# Interface edits in a minibinder against an actinomycete carrier domain

The target is a carrier domain-containing protein from Actinomycetes, possibly represented here by a single domain. Its binding site is a largely helical surface of hydrophobic, polar and charged side chains.

Target sequence: MDRTIHAQVLDIVREALRLDDFDPAWDFFDLGADSLTVVRIVELVRDRCGADVWITDAFDAPDVDAFAELAATRGPAADGNSAPAPVDAP

Starting minibinder, 93 residues: SLEEKREKLIRELEKEIREVAKEAREMEEEKEKGEVDEEEIEEIIKVLNEEIRVLKEFLKALEKAGDPDNKKLIKLVKFFIKVLKDFINLLKN

The two are predicted to dock like this:
């Protein structure tokens, strides 16, 4: 099982917030992110990891670790995990 | 359906937020290089304040409707307003 996306996301967060280390059990705003930084993190995860994550995913994640785990399930090698799935027409 | 329209609007708003944040990043870089004059900054702030006003009106309408299915949309609109305010703060510093 290759989970380098999870580690990549944590590295992106560390870089964007200019932290030496951090507890991934904290959410982005508790770690000091402002709104522009959260958007930047989402964009970097999309660009560097190829993960299909959205700004609302960052909101809904209880902490950075949960967001990183979600991104790992939405990378190029892990299909079918987009939260919210496209809704089929009724 | 109403749910499909809501999800489309959420995706469109996220795209707009990403574009605004990209513009903020580009403007920060130009400002650091001294490539943006003060008159241009003032005009951008005016535009951002108008967008905030429009989004606050939209937020007010969403809250008045009281539809629990709009909870995610309401959060996103509030976040967009915060992004615009943070962009204004960036330009003023």
């Amino acid at each position: 099982m290759d989970r380098t996306i999870h580690a990549q996301v944590l590295d992106i967060v560390r870089e964007a917030l200019r932290l030496d280390d951090f507890d991934p059990a904290w959410d982005f705003f508790d770690l000091g992110a402002d709104s522009l930084t959260v958007v930047r993190i989402v964009e970097l995860v999309r660009d560097r990891c190829g993960a299909d994550v959205w700004i609302t995913d960052a909101f809904d994640a209880p902490d950075v670790d949960a967001f990183a785990e979600l991104a790992a399930t939405r990378g190029p090698a892990a299909d079918g995990n987009s939260a919210p799935a496209p809704v089929d027409a009724p | 359906s109403l749910e499909e329209k809501r999800e489309k609007l959420i995706r469109e708003l996220e795209k707009e937020i990403r574009e605004v944040a990209k513009e903020a990043r580009e403007m920060e870089e130009e400002k650091e290089k001294g490539e943006v004059d003060e008159e241009e900054i003032e005009e951008i702030i005016k535009v951002l304040n108008e967008e905030i006003r429009v989004l606050k009106e939209f937020l007010k309408a969403l809250e008045k409707a009281g539809d629990p299915d709009n909870k995610k949309l309401i959060k996103l609109v509030k976040f967009f307003i915060k992004v615009l305010k943070d962009f204004i703060n960036l330009l003023k510093n």

Binder helices 1 and 3 face two stretches of the target, D34 to R46 and W54 to D60. All structures and binding effects described here are computed predictions, not experimental findings. Each candidate is built from and compared with the best design so far, called the reference.

## 1. K72Q

Binder K72, in helix 3, rests against target T56. With glutamine there, computed binding is essentially unchanged, and the reference stays. Q72 keeps that contact and hydrogen-bonds to target D60, apparently without net benefit.

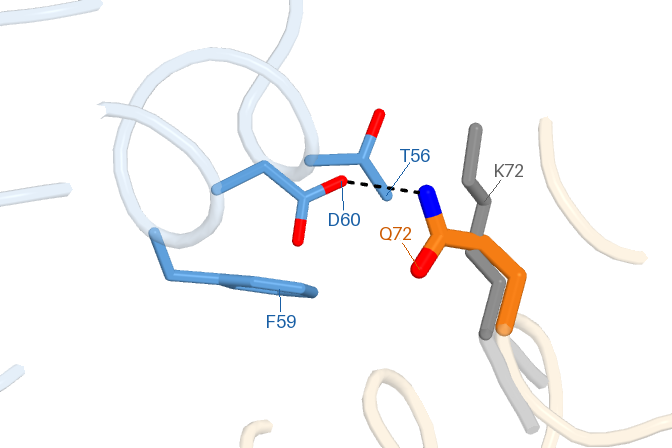
K72Q beside target T56, F59 and D60, with the old side chain gray, the new one orange and target residues blue. Dashes in these pictures mark polar contacts in a single prediction; the text goes by what most predictions agree on, which may be fewer bonds.

## 2. E7Q, E14D, K82Q

Binder E7 has no stable target contact, while K82 meets target S35. E14 packs against target W54 and I55, hydrogen-bonding to the I55 and T56 backbones and the T56 side chain. The candidate scores above the reference and replaces it.

D14 keeps the packing and the I55 bond but gives up those to T56; Q7 and Q82 behave like their predecessors. A shorter acid may fit this backbone better, but the contacts do not explain the gain, and no edit is isolated.

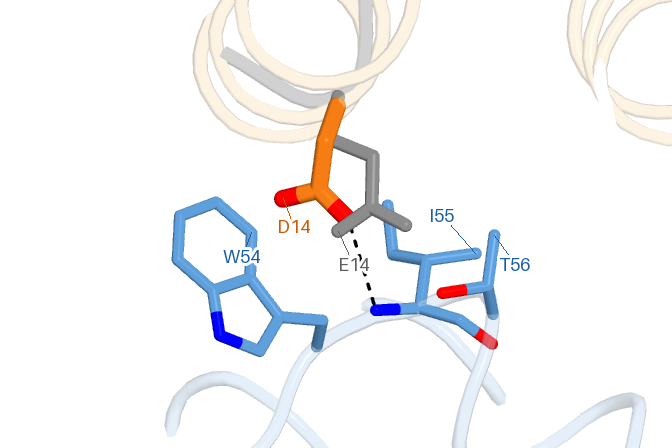
E14D beside target W54, I55 and T56.

## 3. I17L, D86N, F87Y

Binder I17 contacts target I55, and F87 grazes target L36. D86, near the like-charged target D34, packs against L36 and hydrogen-bonds to the side chain and backbone of S35. Computed binding goes down, and the edits are dropped.

L17 also reaches target V39, while Y87 remains peripheral. N86 bonds to the S35 and L36 backbones but loses the serine hydroxyl, which may outweigh any relief of charge repulsion.

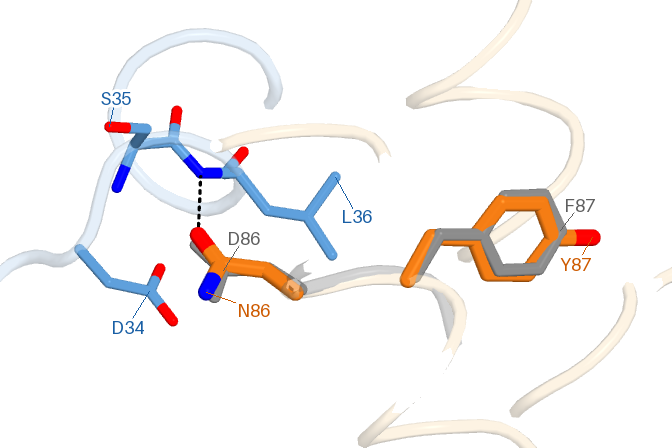
D86N and F87Y near target D34, S35 and L36, with the old binder superposed on the new pose.

## 4. V83Q

Binder V83, in helix 3, lies against target S35. Glutamine is predicted to destabilize the complex greatly, so valine stays. Q83 contacts target L36 instead, while binder F79 loses target V38 and Q82 loses S35. A longer, polar side chain probably disturbs the close seating of this helix.

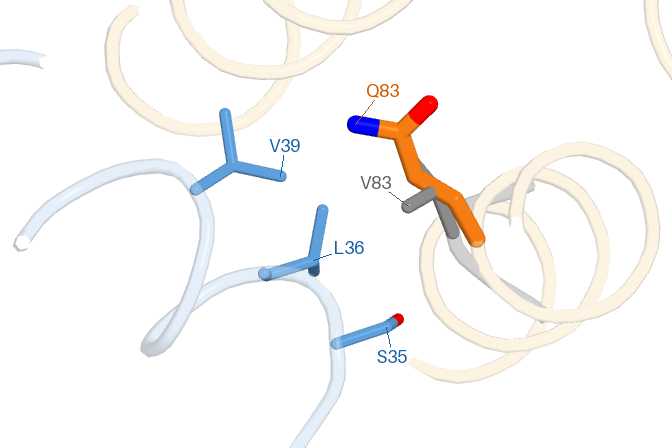
V83Q with target S35, L36 and V39.

## 5. R25Q

Binder R25 lies along target R40 and forms a salt bridge with target E43. The glutamine variant scores about level with the reference and is not adopted. Q25 only brushes R40; losing an attraction may be offset by removing a positive charge beside that arginine.

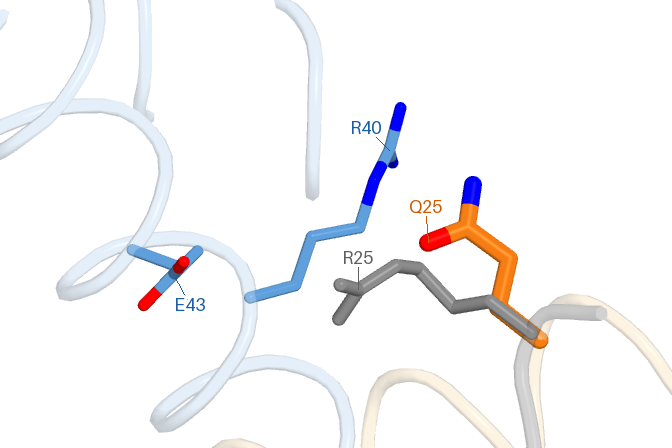
R25Q near target R40 and E43.

## 6. K75Q, L76F, F87V

In binder helix 3, L76 packs against target T56 and F59, K75 skims target F59 and D60, and F87 skims target L36. This combination is inferior by the score and is set aside.

Q75 and V87 engage F59 and L36 more fully, while F76 trades F59 for target I55. Elsewhere, binder A24 loses L36, Q82 loses S35, and D86 loses its S35 backbone bond, suggesting that local gains come at the expense of the overall fit.

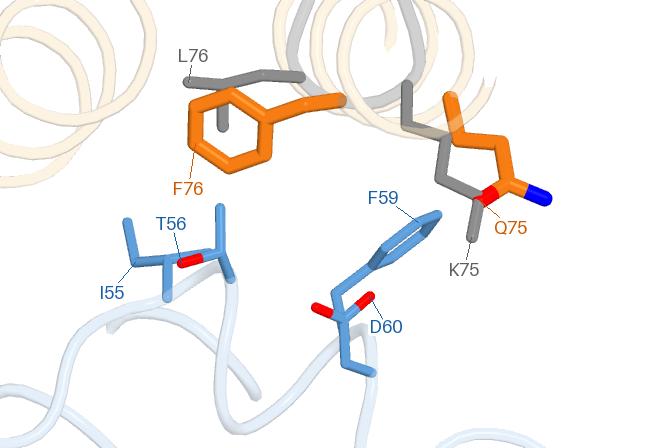
L76F and K75Q with target I55, T56, F59 and D60.

## 7. D14L

Binder D14 contacts target W54 and I55 and accepts a hydrogen bond from the I55 backbone. Leucine is expected to hurt binding and is not kept. L14 retains only the I55 packing. Its side chain cannot accept a hydrogen bond, which, with the lost W54 contact, likely explains the decline.

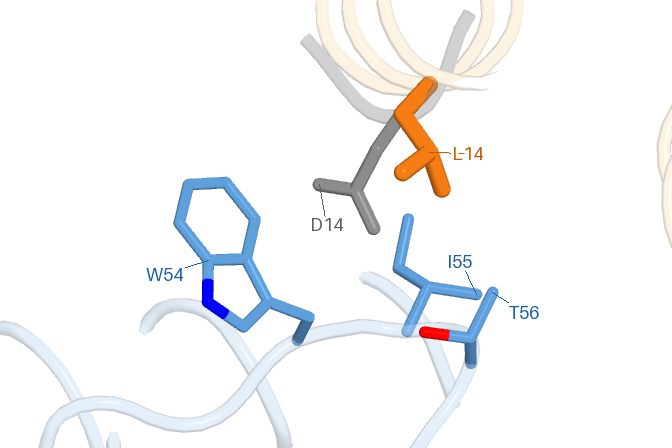
D14L beside target W54, I55 and T56.

## 8. A21V, K75M, D86N

Binder A21 sits on target V39, K75 lightly touches target F59 and D60, and D86 engages target S35 and L36. The candidate scores below the reference, which stands.

V21 adds a contact with L36 as binder A24 loses its own, M75 only grazes F59, and N86 lacks the S35 backbone bond. Crowding or weaker hydrogen bonding could be responsible.

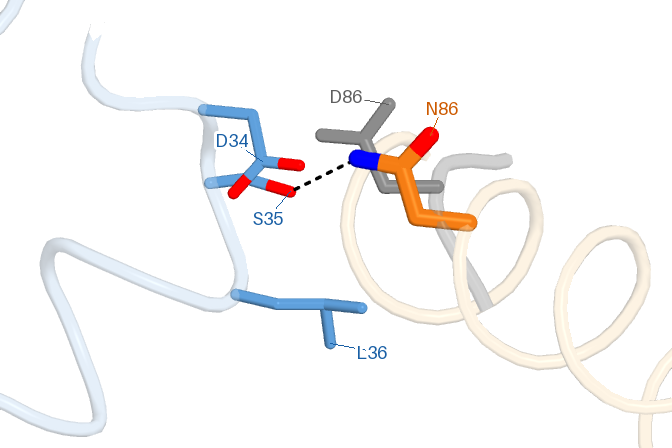
D86N with target D34, S35 and L36.

## 9. L9A, R25Q, E39K

Binder L9 and E39, in helices 1 and 2, make no lasting target contact; R25 meets target R40 and E43. Computed binding hardly moves, and nothing is carried forward. A9 and K39 remain uninvolved and Q25 again grazes R40, supporting the inference that the R25 salt bridge is dispensable.

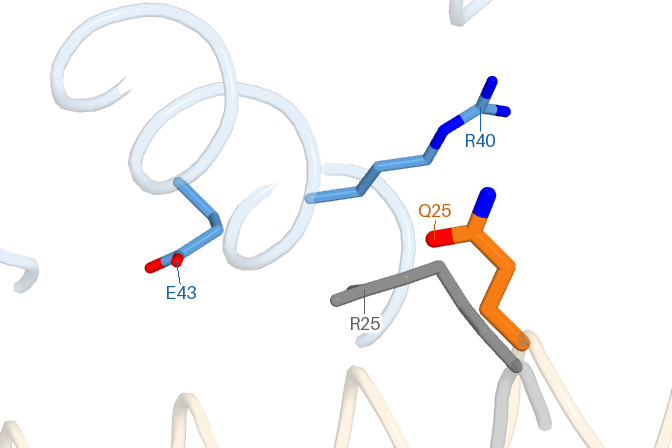
R25Q beside target R40 and E43.

## 10. I17Y

Binder I17, in helix 1, packs against target I55. Tyrosine lowers computed binding, so isoleucine remains. Y17 makes only glancing contact with target V39 and I55. Binder E28 gains salt bridges to target R18 and R40, but binder D86 loses its bond to the S35 hydroxyl. The ring may be too bulky, shifting the binder.

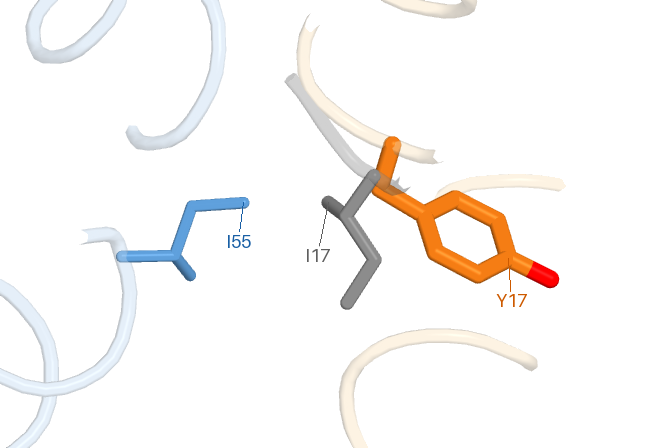
I17Y near target I55, with the old binder superposed on the new pose.

## 11. A21W, Q82L, D86Y

Binder A21 faces target V39, Q82 touches target S35, and D86 hydrogen-bonds to that serine. The candidate scores far below the reference and is discarded. Its placement is too uncertain to assign contacts. Two large aromatic side chains plausibly obstruct a closely fitting surface.

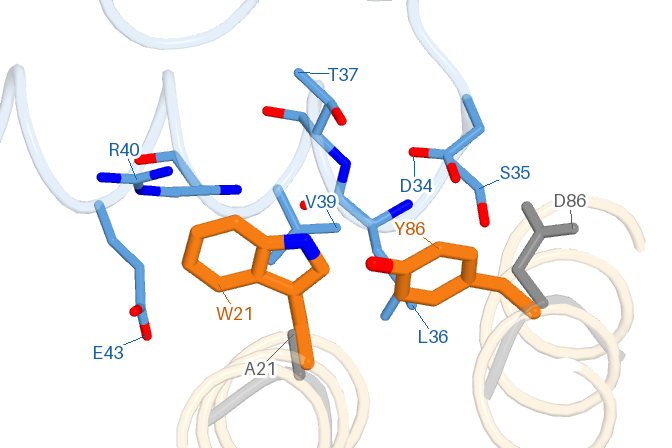
D86Y and A21W, overlaid on the earlier design's pose, near target D34, S35, L36, V39 and R40.

## 12. R18V

Binder R18 contacts target V39, E43, R46 and I55, placing its positive charge close to that of R46. Valine is predicted to stabilize the complex, and this candidate becomes the reference.

V18 only brushes V39, R46 and I55, but binder D14 now forms a salt bridge with R46, and I17 reaches V39. Removing the arginine probably relieves repulsion and frees R46 to pair with the aspartate.

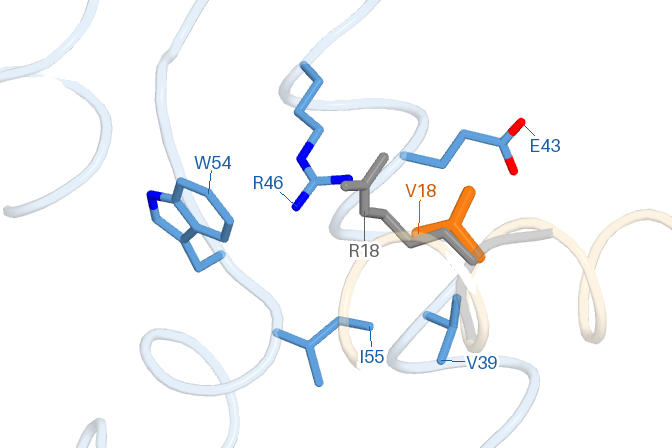
R18V among target V39, E43, R46, W54 and I55.

## 13. I10M, E23H, L84N

Binder I10 grazes target T56, while E23 and L84 have no persistent target partner. The candidate is superior by the score, and all three edits enter the reference. M10 still only grazes T56, and H23 and N84 gain no partners, so the contacts leave the improvement unexplained.

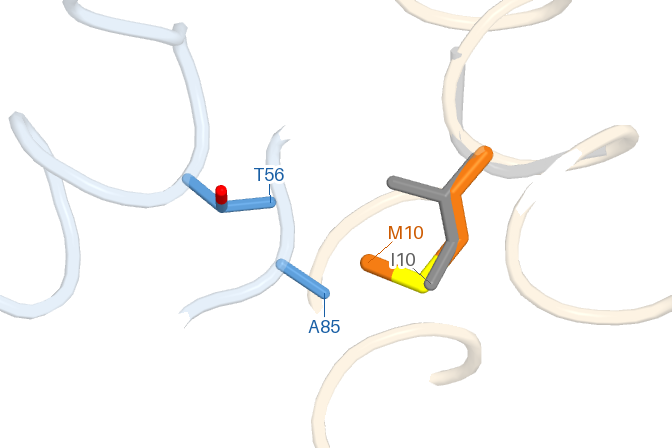
I10M near target T56 and A85, with the old binder superposed on the new pose.

## 14. D14N, V18F, D86S

In this reference, binder D14 pairs with target R46, V18 touches target E43, and D86 bonds to target S35. Together the edits are expected to hurt, and none is retained.

F18 packs broadly, including against target V42, but N14 loses the salt bridge and S86 the S35 backbone bond. The extra packing apparently cannot compensate for these polar interactions.

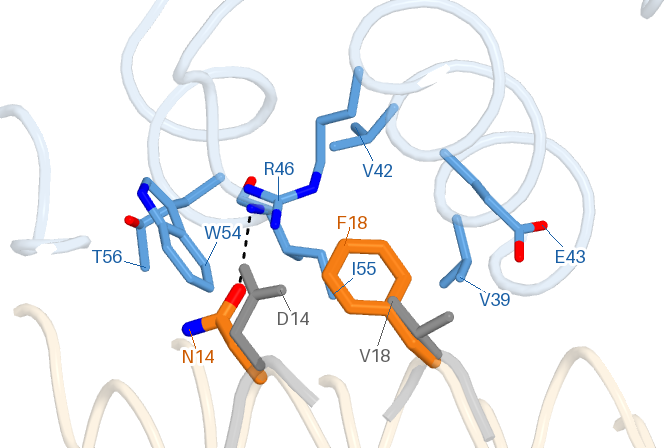
V18F and D14N with target V39, V42, E43, R46, W54 and I55.

## 15. D14Y, V18L, D86E

Binder D14 again starts out paired with target R46 and the I55 backbone, V18 against target E43, and D86 on target S35. Computed binding goes down sharply; the reference holds.

Y14 loses both polar interactions, while L18 still meets E43. E86 keeps the S35 bonds and adds one to the target L36 backbone, but presses against the like-charged D34. Either Y14 or E86 could account for much of the loss.

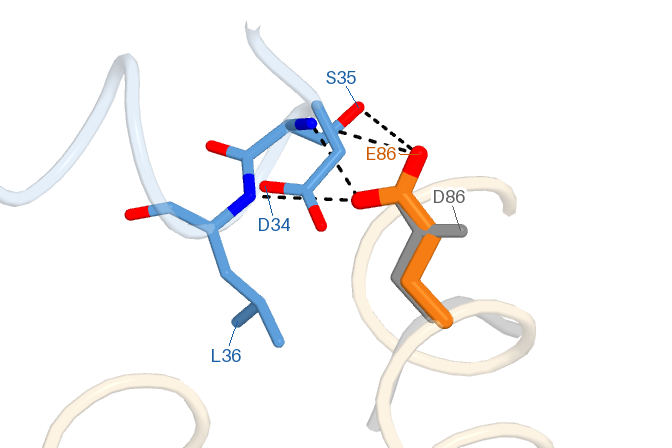
D86E beside target D34, S35 and L36.

## 16. R11Y, K75R, L76G

Binder R11 rests on target W54, K75 touches target F59 and pairs with D60, and L76 covers target T56 and F59. The score is much the same, so the reference is retained. Y11 and R75 preserve their predecessors' contacts, whereas G76 scarcely reaches F59. Either the leucine contributes little or the other edits compensate.

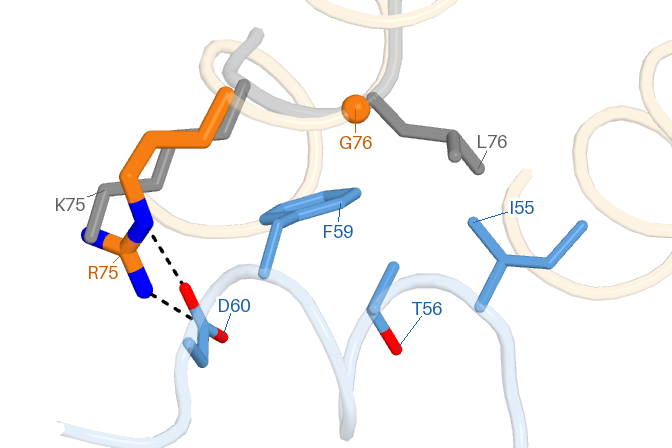
K75R and L76G with target I55, T56, F59 and D60.

## What the target favors

The best design is candidate 13, which scores far above the start and carries E7Q, I10M, E14D, R18V, E23H, K82Q and L84N.

Final sequence: SLEEKRQKLMRELDKEIVEVAKHAREMEEEKEKGEVDEEEIEEIIKVLNEEIRVLKEFLKALEKAGDPDNKKLIKLVKFFIQVNKDFINLLKN

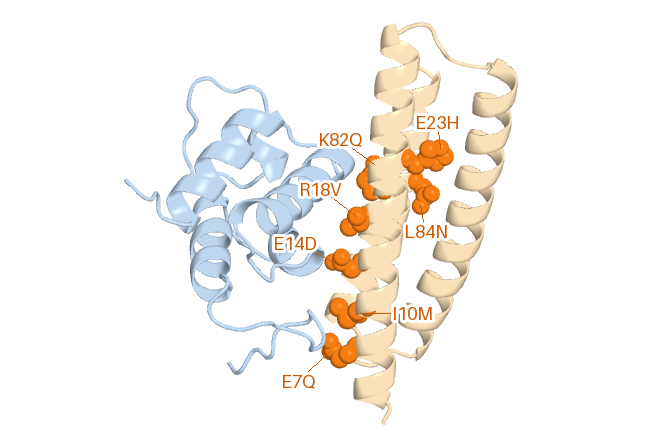
The final complex, with the target pale blue, the binder pale orange and side chains that differ from the start as orange spheres.

On binder helix 1, the predictions favor aspartate at 14, engaging target R46 and the I55 backbone, beside a small, uncharged residue at 18. Binder I17 and A21 provide compact hydrophobic packing around target V39.

On helix 3, they favor valine at 83 and aspartate at 86, which hydrogen-bonds to target S35. Every candidate replacing D86 scores lower, though always with accompanying edits. Binder F79 spans target S35, V38, V39, I55 and F59 and appears central, but is untested. Binder positions 25 and 72 tolerate glutamine.

The predictions argue against a positive charge beside target R46, a hydrophobic residue at binder position 14, and added bulk at 17, 83 and probably 21.